User: Which surface does this antibody Fv cover on its target, an EthD domain-containing protein from leotiomyceta?

Target: MPAIITVAYPRPSGEVKFDLQYYLDKHMPLVSKTWGPSGLKSWTITEHSEGPYVIQAILQWESAGAFGTAAATEGGKEIFADVPNFTDLQPIVLTGEVKGTWSA

Starting binder: VH: QVQLQQSGPRLVRPSQTLSLTCAISGDSVTSKAAAWSWIRQSPSRGLEWLGRTRYYYGWKNEYAVSVKSRITVNPDTSRNQFTLQLNSVTPEDTALYYCARETRNFLLPGFDYWGQGTLVTVSS VL: QSALTQPASVSGSPGQSITISCTGTSSDVGDSPQVTWYQQHPDKAPKVLLYYVSIRASGVSSRFSGSKSGNTASLTISGLQAEDQADYHCSSPVNGDTLVFGGGTKLTVL

A model of the two together, with the target as the first chain:
Amino acid sequence: MPAIITVAYPRPSGEVKFDLQYYLDKHMPLVSKTWGPSGLKSWTITEHSEGPYVIQAILQWESAGAFGTAAATEGGKEIFADVPNFTDLQPIVLTGEVKGTWSA
Amino acid sequence: QVQLQQSGPRLVRPSQTLSLTCAISGDSVTSKAAAWSWIRQSPSRGLEWLGRTRYYYGWKNEYAVSVKSRITVNPDTSRNQFTLQLNSVTPEDTALYYCARETRNFLLPGFDYWGQGTLVTVSS
Amino acid sequence: QSALTQPASVSGSPGQSITISCTGTSSDVGDSPQVTWYQQHPDKAPKVLLYYVSIRASGVSSRFSGSKSGNTASLTISGLQAEDQADYHCSSPVNGDTLVFGGGTKLTVL
């Protein structure tokens, strides 16, 4: 079953410290290189001016199992270790199996 | 290798302040990749996270609601340490106290290095 | 009190599979996949077994696996061995900034 992995960085009560340029130029290319061969199909990043989250990443995967396997490898650990280079925010991650789609 | 070494008294009288120190080697209290926490363990409560201090272009502290009015966790950058102060203790604060490094990685939040533990008894 | 509920004890025989539950609320376990599992042998500090519901820490056997459904996370130990006898703890963030642990589960290998 195809899966969507949502990574969302909560809006803090104080100053937001999130280096979006590093995230787009360094972190997400690392993710593509590392996890593309393992079943990552695409990613989309949104910045939110309001609401409970400041940055959201939407990752399309071949399956939730492919994500779980990829995350447990040394490559996955390298991706996780890169997070302090752009933020101290603790993201939430939602794993969902795709149950329906529609396209115009 | 990261190591955490605890020190402080093992007996504290009720109403006094419990003070413990955690010395860090192999990492820095100012590491942006970590937070520095105090956790206690007792038979009746199990493990209980008490609070943390952390640095990311500025210091932040977060405390458990249950102890928020009585707790302070402070870094000491010159000695590469952090401390716990818990005011107005009662016998219910008797526990094994740990300091721990909390990872701030994307999907790997957890306490990966722990001090040796200090059994603190609160008794008259 | 702890916000996360674990059974106080579970037991199993060598070679069997056992599962330890960790039940919270929609605002911790249900809302966040950041459930961490720890193993604690007597007189030792806890050590991480699983990060993020199901990601094994370095050096942890594939006999340990994790899952989450609704407000309950589960640790499964297959091929139970005598050295698995220990206390097991879960933890989850609450409201993003604070942490809670489960009450702990004593596993006995019979």

Advisor: It covers a helical stretch bearing Phe80 and Pro84, the loop and strand from Thr87 to Val93, and Lys17 on another loop. Target residues have no prefix, while H: and L: mark the binder's heavy and light chains, each numbered sequentially. All structures and binding outcomes here are computed predictions, not measurements. Each design is compared with the template, the best design so far.

User: H:Gly58 in CDR-H2 grazes Lys17. What's the verdict on proline in its place?

Advisor: Highly detrimental to predicted binding, so the template stays. No reliable pose emerges. Proline's ring may forbid a backbone shape that this loop needs.

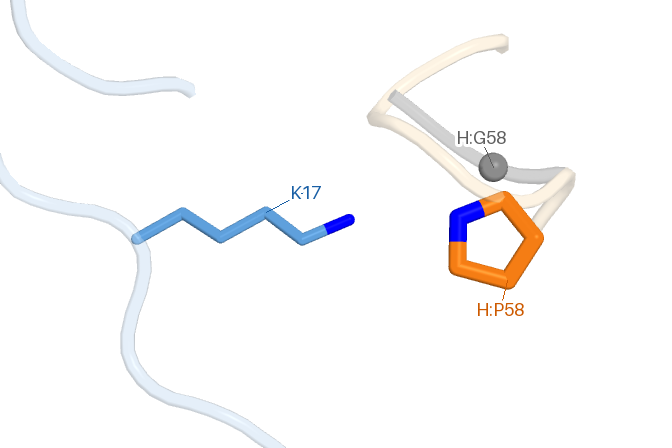
Proline in place of H:Gly58, overlaid on the earlier pose near Lys17, with the old residue gray, the new one orange and the target blue. Only one of the repeated predictions is pictured each time, with dashes for its possible hydrogen bonds; a bond that most other predictions lack is treated as absent in the text.

User: H:Phe106 in CDR-H3 rests against Val7, Phe80, Val83, Pro91 and Val93. Does glycine in its place make the binder stickier?

Advisor: Yes, it is predicted to be stickier, and this becomes the template. Glycine only brushes Val83, Gln90 and Pro91, so the contacts don't explain the gain. Less bulk or a freer backbone may let the loop settle better.

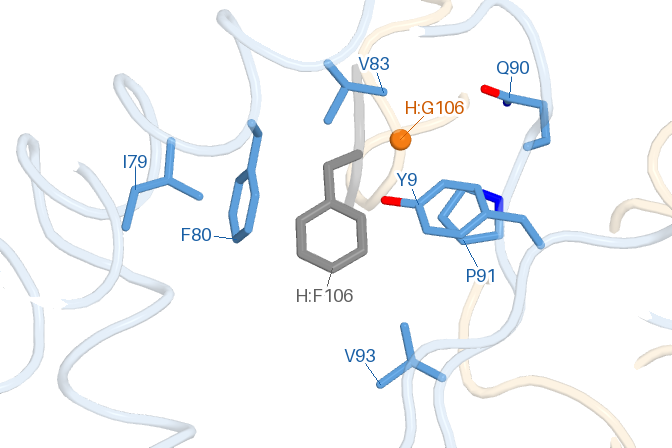
Glycine in place of H:Phe106, with target residues including Phe80, Val83, Pro91 and Val93.

User: H:Arg104 in CDR-H3 lies against Gln90. Compared with the template, does tyrosine in its place improve binding?

Advisor: No, predicted binding declines steeply, and arginine stays. The binder cannot be placed with confidence. A rigid, neutral ring may be a poor substitute for a flexible, positive side chain near the acidic Asp88.

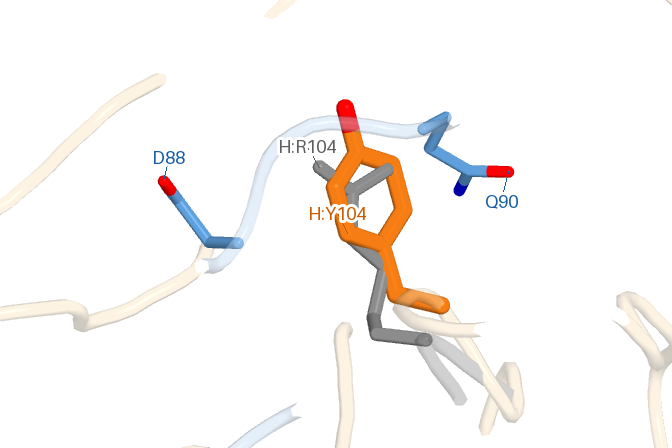
Tyrosine in place of H:Arg104, with Asp88 and Gln90.

User: H:Gly106 lightly touches Val83, Gln90 and Pro91. Does binding rise with aspartate in its place?

Advisor: No, it falls sharply in the prediction, so glycine is kept. There is no dependable pose to inspect, but a carboxylate would probably pay heavily for shedding water against this largely hydrophobic patch.

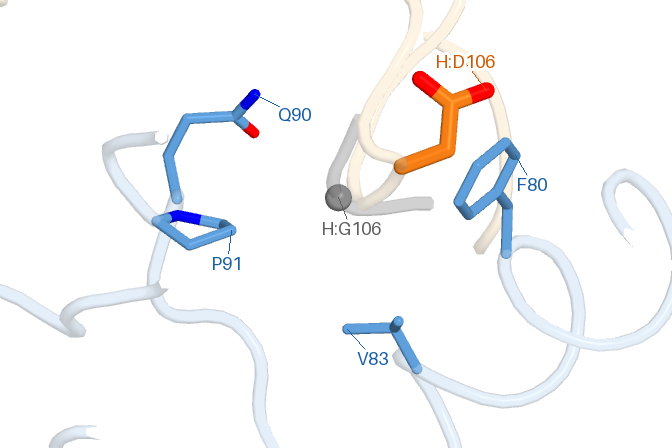
Aspartate in place of H:Gly106, with Phe80, Val83, Gln90 and Pro91.

User: What's the binding verdict on serine in place of H:Arg104, which leans on Gln90?

Advisor: Unfavorable: much weaker predicted binding, and the template holds. The complex has no trustworthy arrangement. Since a small side chain fares badly just as tyrosine does, the likely problem is losing arginine's reach or charge.

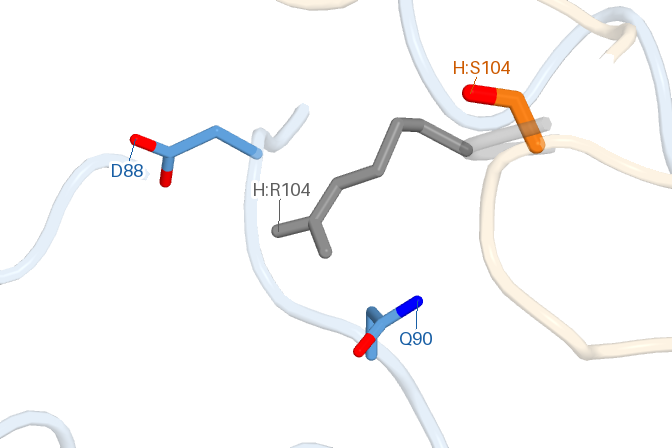
Serine in place of H:Arg104, with Asp88 and Gln90.

User: Next door, H:Asn105 sits against Phe80. Verdict on isoleucine in its place?

Advisor: Strongly detrimental, as modelled, so asparagine remains. A hydrophobic residue might seem to suit Phe80, yet no convincing pose results. Perhaps isoleucine, which branches close to the backbone, fits this turn of the loop poorly.

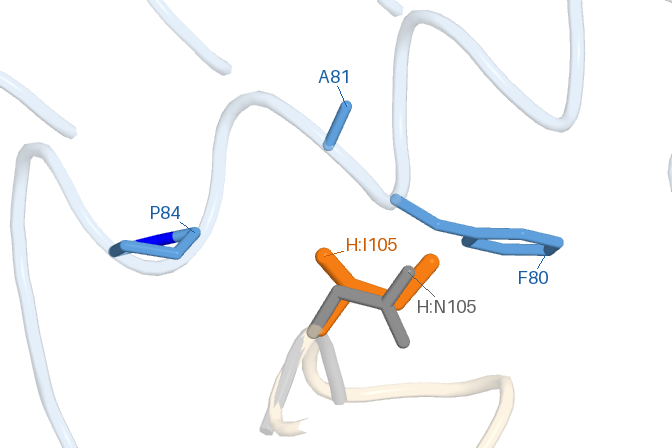
Isoleucine in place of H:Asn105, with Phe80, Ala81 and Pro84.

User: L:Gly96 in CDR-L3 has no consistent contact with the target. Does glutamine in its place make the binder stickier?

Advisor: Yes, stickier by prediction, and the mutation joins H:Gly106 in the template. Glutamine reaches Pro10 and nestles against it. Its length probably extends the interface, while its polar tip can tolerate exposure to water.

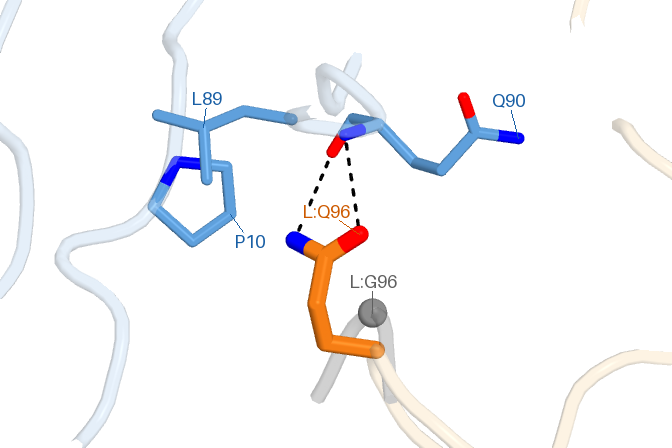
Glutamine in place of L:Gly96, with Pro10, Leu89 and Gln90.

User: H:Tyr56 in CDR-H2 contacts Lys17, Pro84, Thr87 and Asp88. It hydrogen-bonds to the backbones of Pro84 and Thr87, and through its own backbone to Lys17. Does arginine in its place improve on the template?

Advisor: No, computed binding declines greatly, and tyrosine stays. The binder's position becomes uncertain. Arginine can donate hydrogen bonds, but it presumably cannot reproduce the ring's fit, and it brings positive charge toward Lys17.

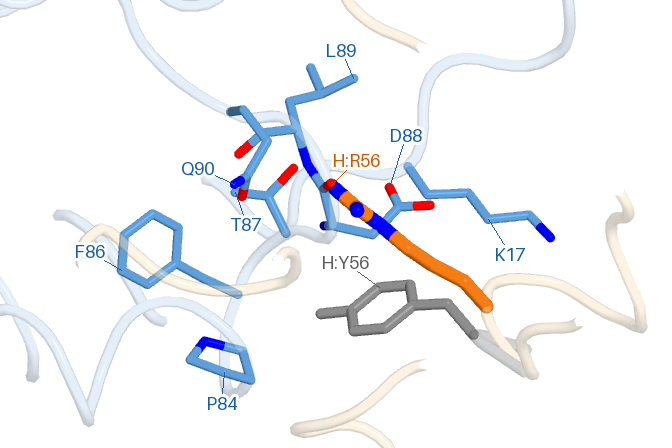
Arginine in place of H:Tyr56, overlaid on the earlier pose, with Lys17, Pro84, Thr87 and Asp88 among the residues shown.

User: Does binding rise with glutamate in place of H:Arg104, the residue resting on Gln90?

Advisor: No, it is predicted to fall a long way, leaving the template unchanged. No credible pose appears. Like tyrosine and serine, glutamate removes the long positive side chain, and it may also repel Asp88.

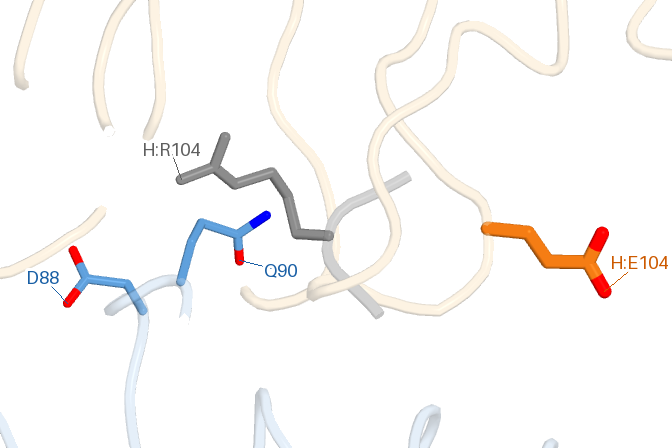
Glutamate in place of H:Arg104, overlaid on the earlier pose, with Asp88 and Gln90.

User: In the template, L:Tyr52 in CDR-L2 just skims Val93. What's the binding verdict on asparagine in its place?

Advisor: Unfavorable: weaker modelled binding, so tyrosine is retained. Asparagine skims Val93 too. Elsewhere, H:Arg104 gains a hydrogen bond to the Asp88 backbone, while H:Ala33 loses its packing against Pro84. The local contacts don't explain the decline, though the distant changes suggest that the binder shifts.

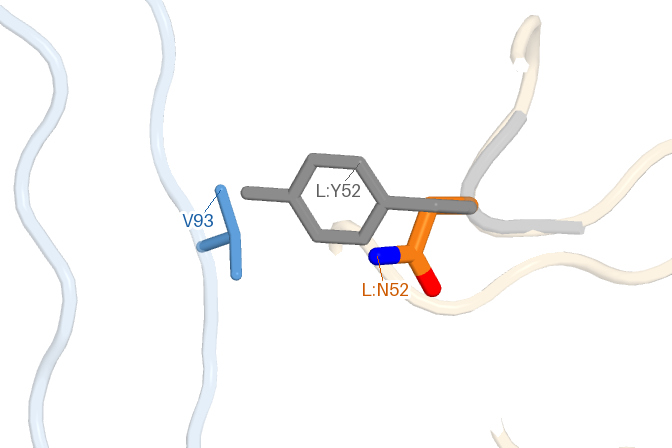
Asparagine in place of L:Tyr52 beside Val93, with the old binder overlaid on the new pose.

User: Verdict on phenylalanine in place of H:Tyr56, which sits among Lys17, Pro84, Thr87 and Asp88 and hydrogen-bonds to the target's backbone?

Advisor: Detrimental in the prediction, and the template stands. The ring keeps its packing and the backbone bond to Lys17 survives, but the hydrogen bonds to Pro84 and Thr87 vanish with the hydroxyl. That loss is the likeliest cause, although H:Lys60 also comes close to the similarly charged Lys17.

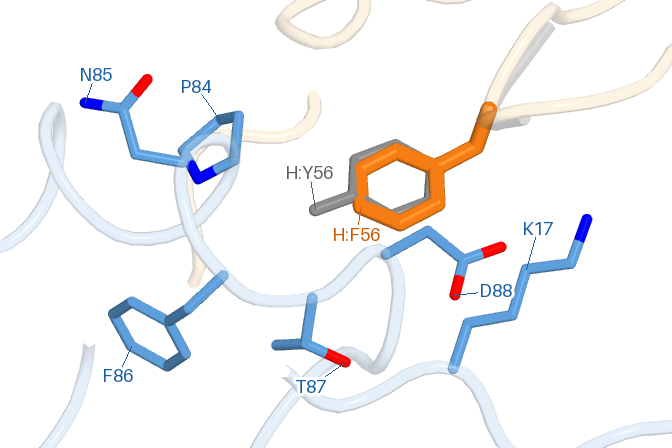
Phenylalanine in place of H:Tyr56, with Lys17 and the stretch from Pro84 to Asp88.

User: L:Ile55 in CDR-L2 presses against Ala72. Does glutamine in its place make the binder stickier?

Advisor: No, it is expected to be less sticky, so isoleucine stays. Glutamine finds no lasting contact. H:Leu107 loses its packing against Val93, as does H:Leu108 against Phe80, and H:Lys60 nears Lys17. The H:Thr103 backbone gains a hydrogen bond to Gln90 and L:Pro33 meets Ile92, but these apparently cannot repay the lost hydrophobic contacts.

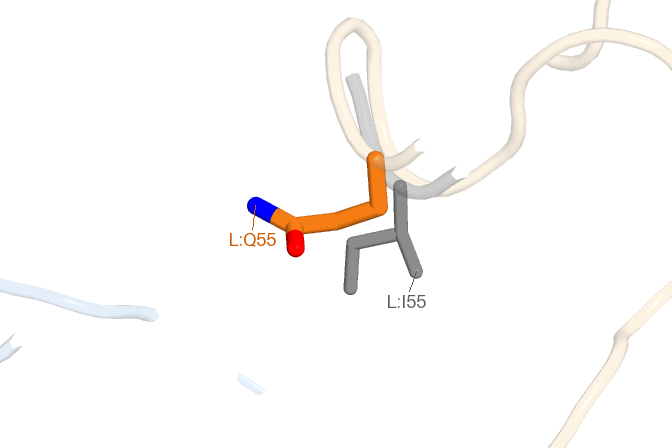
Glutamine in place of L:Ile55, with the old binder overlaid on the new pose and no target residue near enough to draw.

User: Against the template, does binding improve with aspartate in place of H:Gly58, which grazes Lys17?

Advisor: Yes, predicted binding improves, and the mutation enters the template. Aspartate forms a salt bridge with Lys17. This seems to outweigh its closeness to the acidic Glu15, the approach of H:Lys60 to Lys17, and the loss of the backbone hydrogen bonds from H:Tyr56 and H:Tyr57 to Lys17. It also suggests that proline's trouble is its rigidity, since the position accepts a side chain.

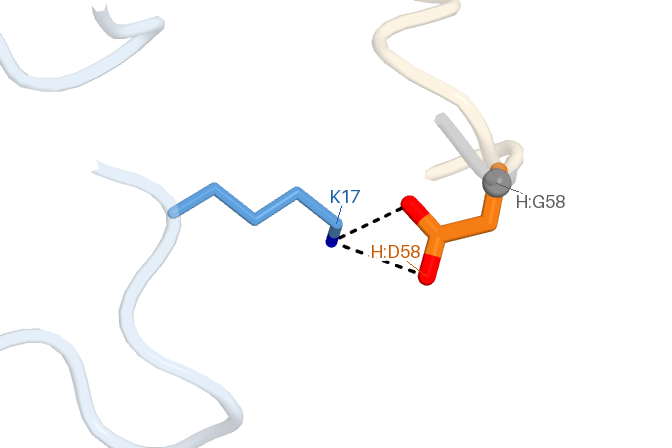
Aspartate in place of H:Gly58, with Lys17.

User: H:Pro109 in CDR-H3 makes only glancing contact with Gln90. Does binding rise with serine in its place?

Advisor: Yes, computed binding rises, and this design becomes the template. Serine hydrogen-bonds to Gln90, as H:Arg104 now does too. H:Leu108 settles against Lys77, and L:Tyr52 hydrogen-bonds to the Val93 backbone. Serine offers a polar group that proline lacks, and its flexibility may help its neighbors adjust.

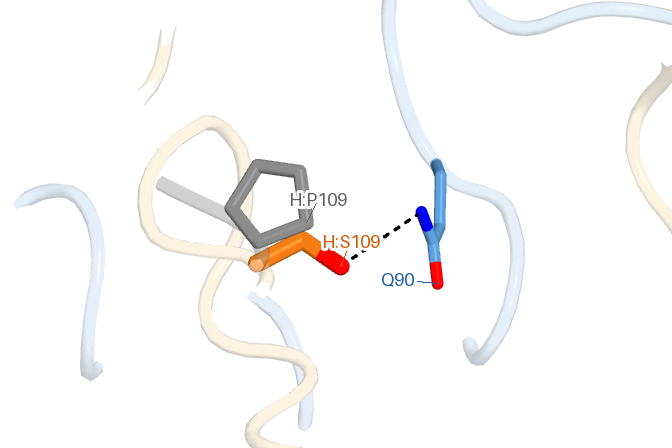
Serine in place of H:Pro109, with Gln90.

User: H:Lys32 in CDR-H1 scarcely reaches Pro84. What's the binding verdict on tryptophan in its place?

Advisor: Unfavorable: far weaker predicted binding, so lysine stays. No well-defined pose remains, and lysine's slight contact doesn't explain so large a drop. The bulky ring might disturb the binder's own loops.

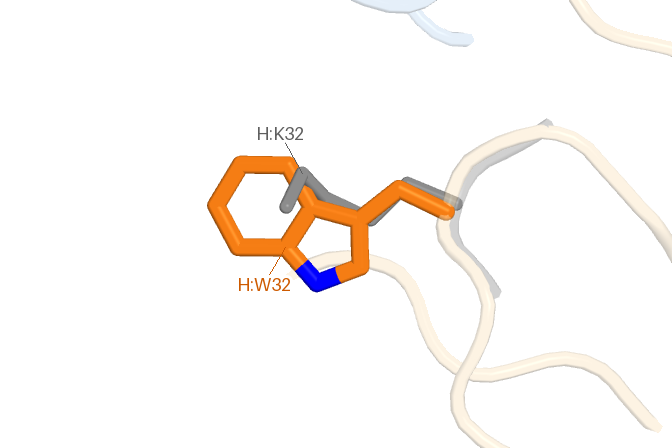
Tryptophan in place of H:Lys32, overlaid on the earlier pose, with no target residue near enough to draw.

User: H:Tyr56 lies against Lys17, Pro84, Thr87 and Asp88, with hydrogen bonds to all but Asp88. Verdict on lysine in its place?

Advisor: Severely detrimental, as predicted, and the template keeps tyrosine. Lysine still hydrogen-bonds to the Pro84 and Thr87 backbones, but it packs only against Asp88 and lacks the bond to Lys17. Elsewhere, L:Gln34 gains a hydrogen bond to the Pro91 backbone, and H:Asp58 is no longer close to Glu15. Taken with arginine and phenylalanine, this suggests that the site needs both ring and hydroxyl, and may dislike positive charge.

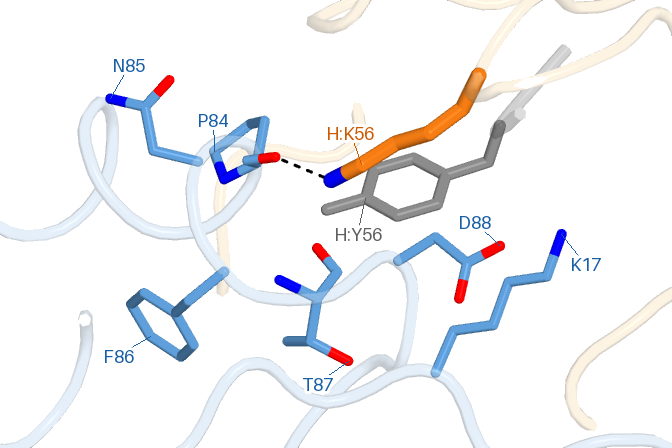
Lysine in place of H:Tyr56, with Lys17 and the stretch from Pro84 to Asp88.

User: Which design ranks best overall?

Advisor: The one with aspartate in place of H:Gly58, glycine in place of H:Phe106, serine in place of H:Pro109 and glutamine in place of L:Gly96. It is predicted to bind far better than the starting design, and its interface is modelled with confidence.

Its sequence: VH: QVQLQQSGPRLVRPSQTLSLTCAISGDSVTSKAAAWSWIRQSPSRGLEWLGRTRYYYDWKNEYAVSVKSRITVNPDTSRNQFTLQLNSVTPEDTALYYCARETRNGLLSGFDYWGQGTLVTVSS VL: QSALTQPASVSGSPGQSITISCTGTSSDVGDSPQVTWYQQHPDKAPKVLLYYVSIRASGVSSRFSGSKSGNTASLTISGLQAEDQADYHCSSPVNQDTLVFGGGTKLTVL

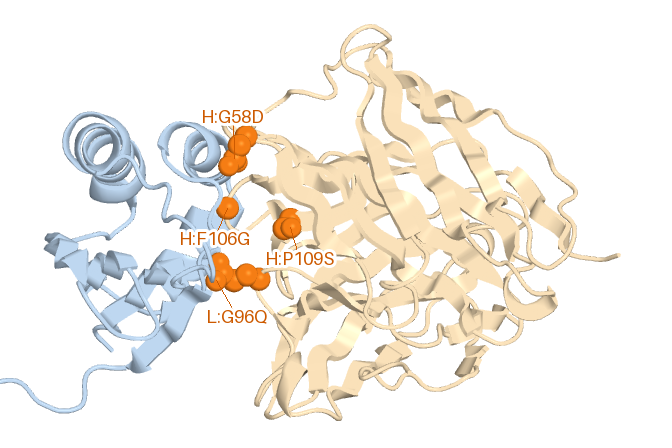
The whole complex, with the target pale blue, the binder pale orange and the side chains that differ from the start as orange spheres.

User: What does this target want from a binder?

Advisor: In CDR-H2, the predictions favor tyrosine at H:56, supplying both a packing ring and a hydroxyl for the Pro84 and Thr87 backbones. Complementary charges flank it, with H:Arg54 paired to Asp88 and H:Asp58 to Lys17.

In CDR-H3, they favor polar partners for Gln90, namely H:Ser109 and H:Arg104, the latter also bonding to the Asp88 backbone. They prefer asparagine at H:105, now against Ala81, and glycine at H:106, leaving H:Leu107 and H:Leu108 to cover the hydrophobic patch around Phe80. On the light chain, they favor L:Tyr52 on Val93, the hydrophobic L:Ile55, now on Phe80, and the reach of L:Gln96 to Pro10.

They disfavor proline at H:58, a positive residue or a hydroxyl-free ring at H:56, and tyrosine, serine or glutamate at H:104. They also count against isoleucine at H:105, aspartate or phenylalanine at H:106, tryptophan at H:32, asparagine at L:52 and glutamine at L:55.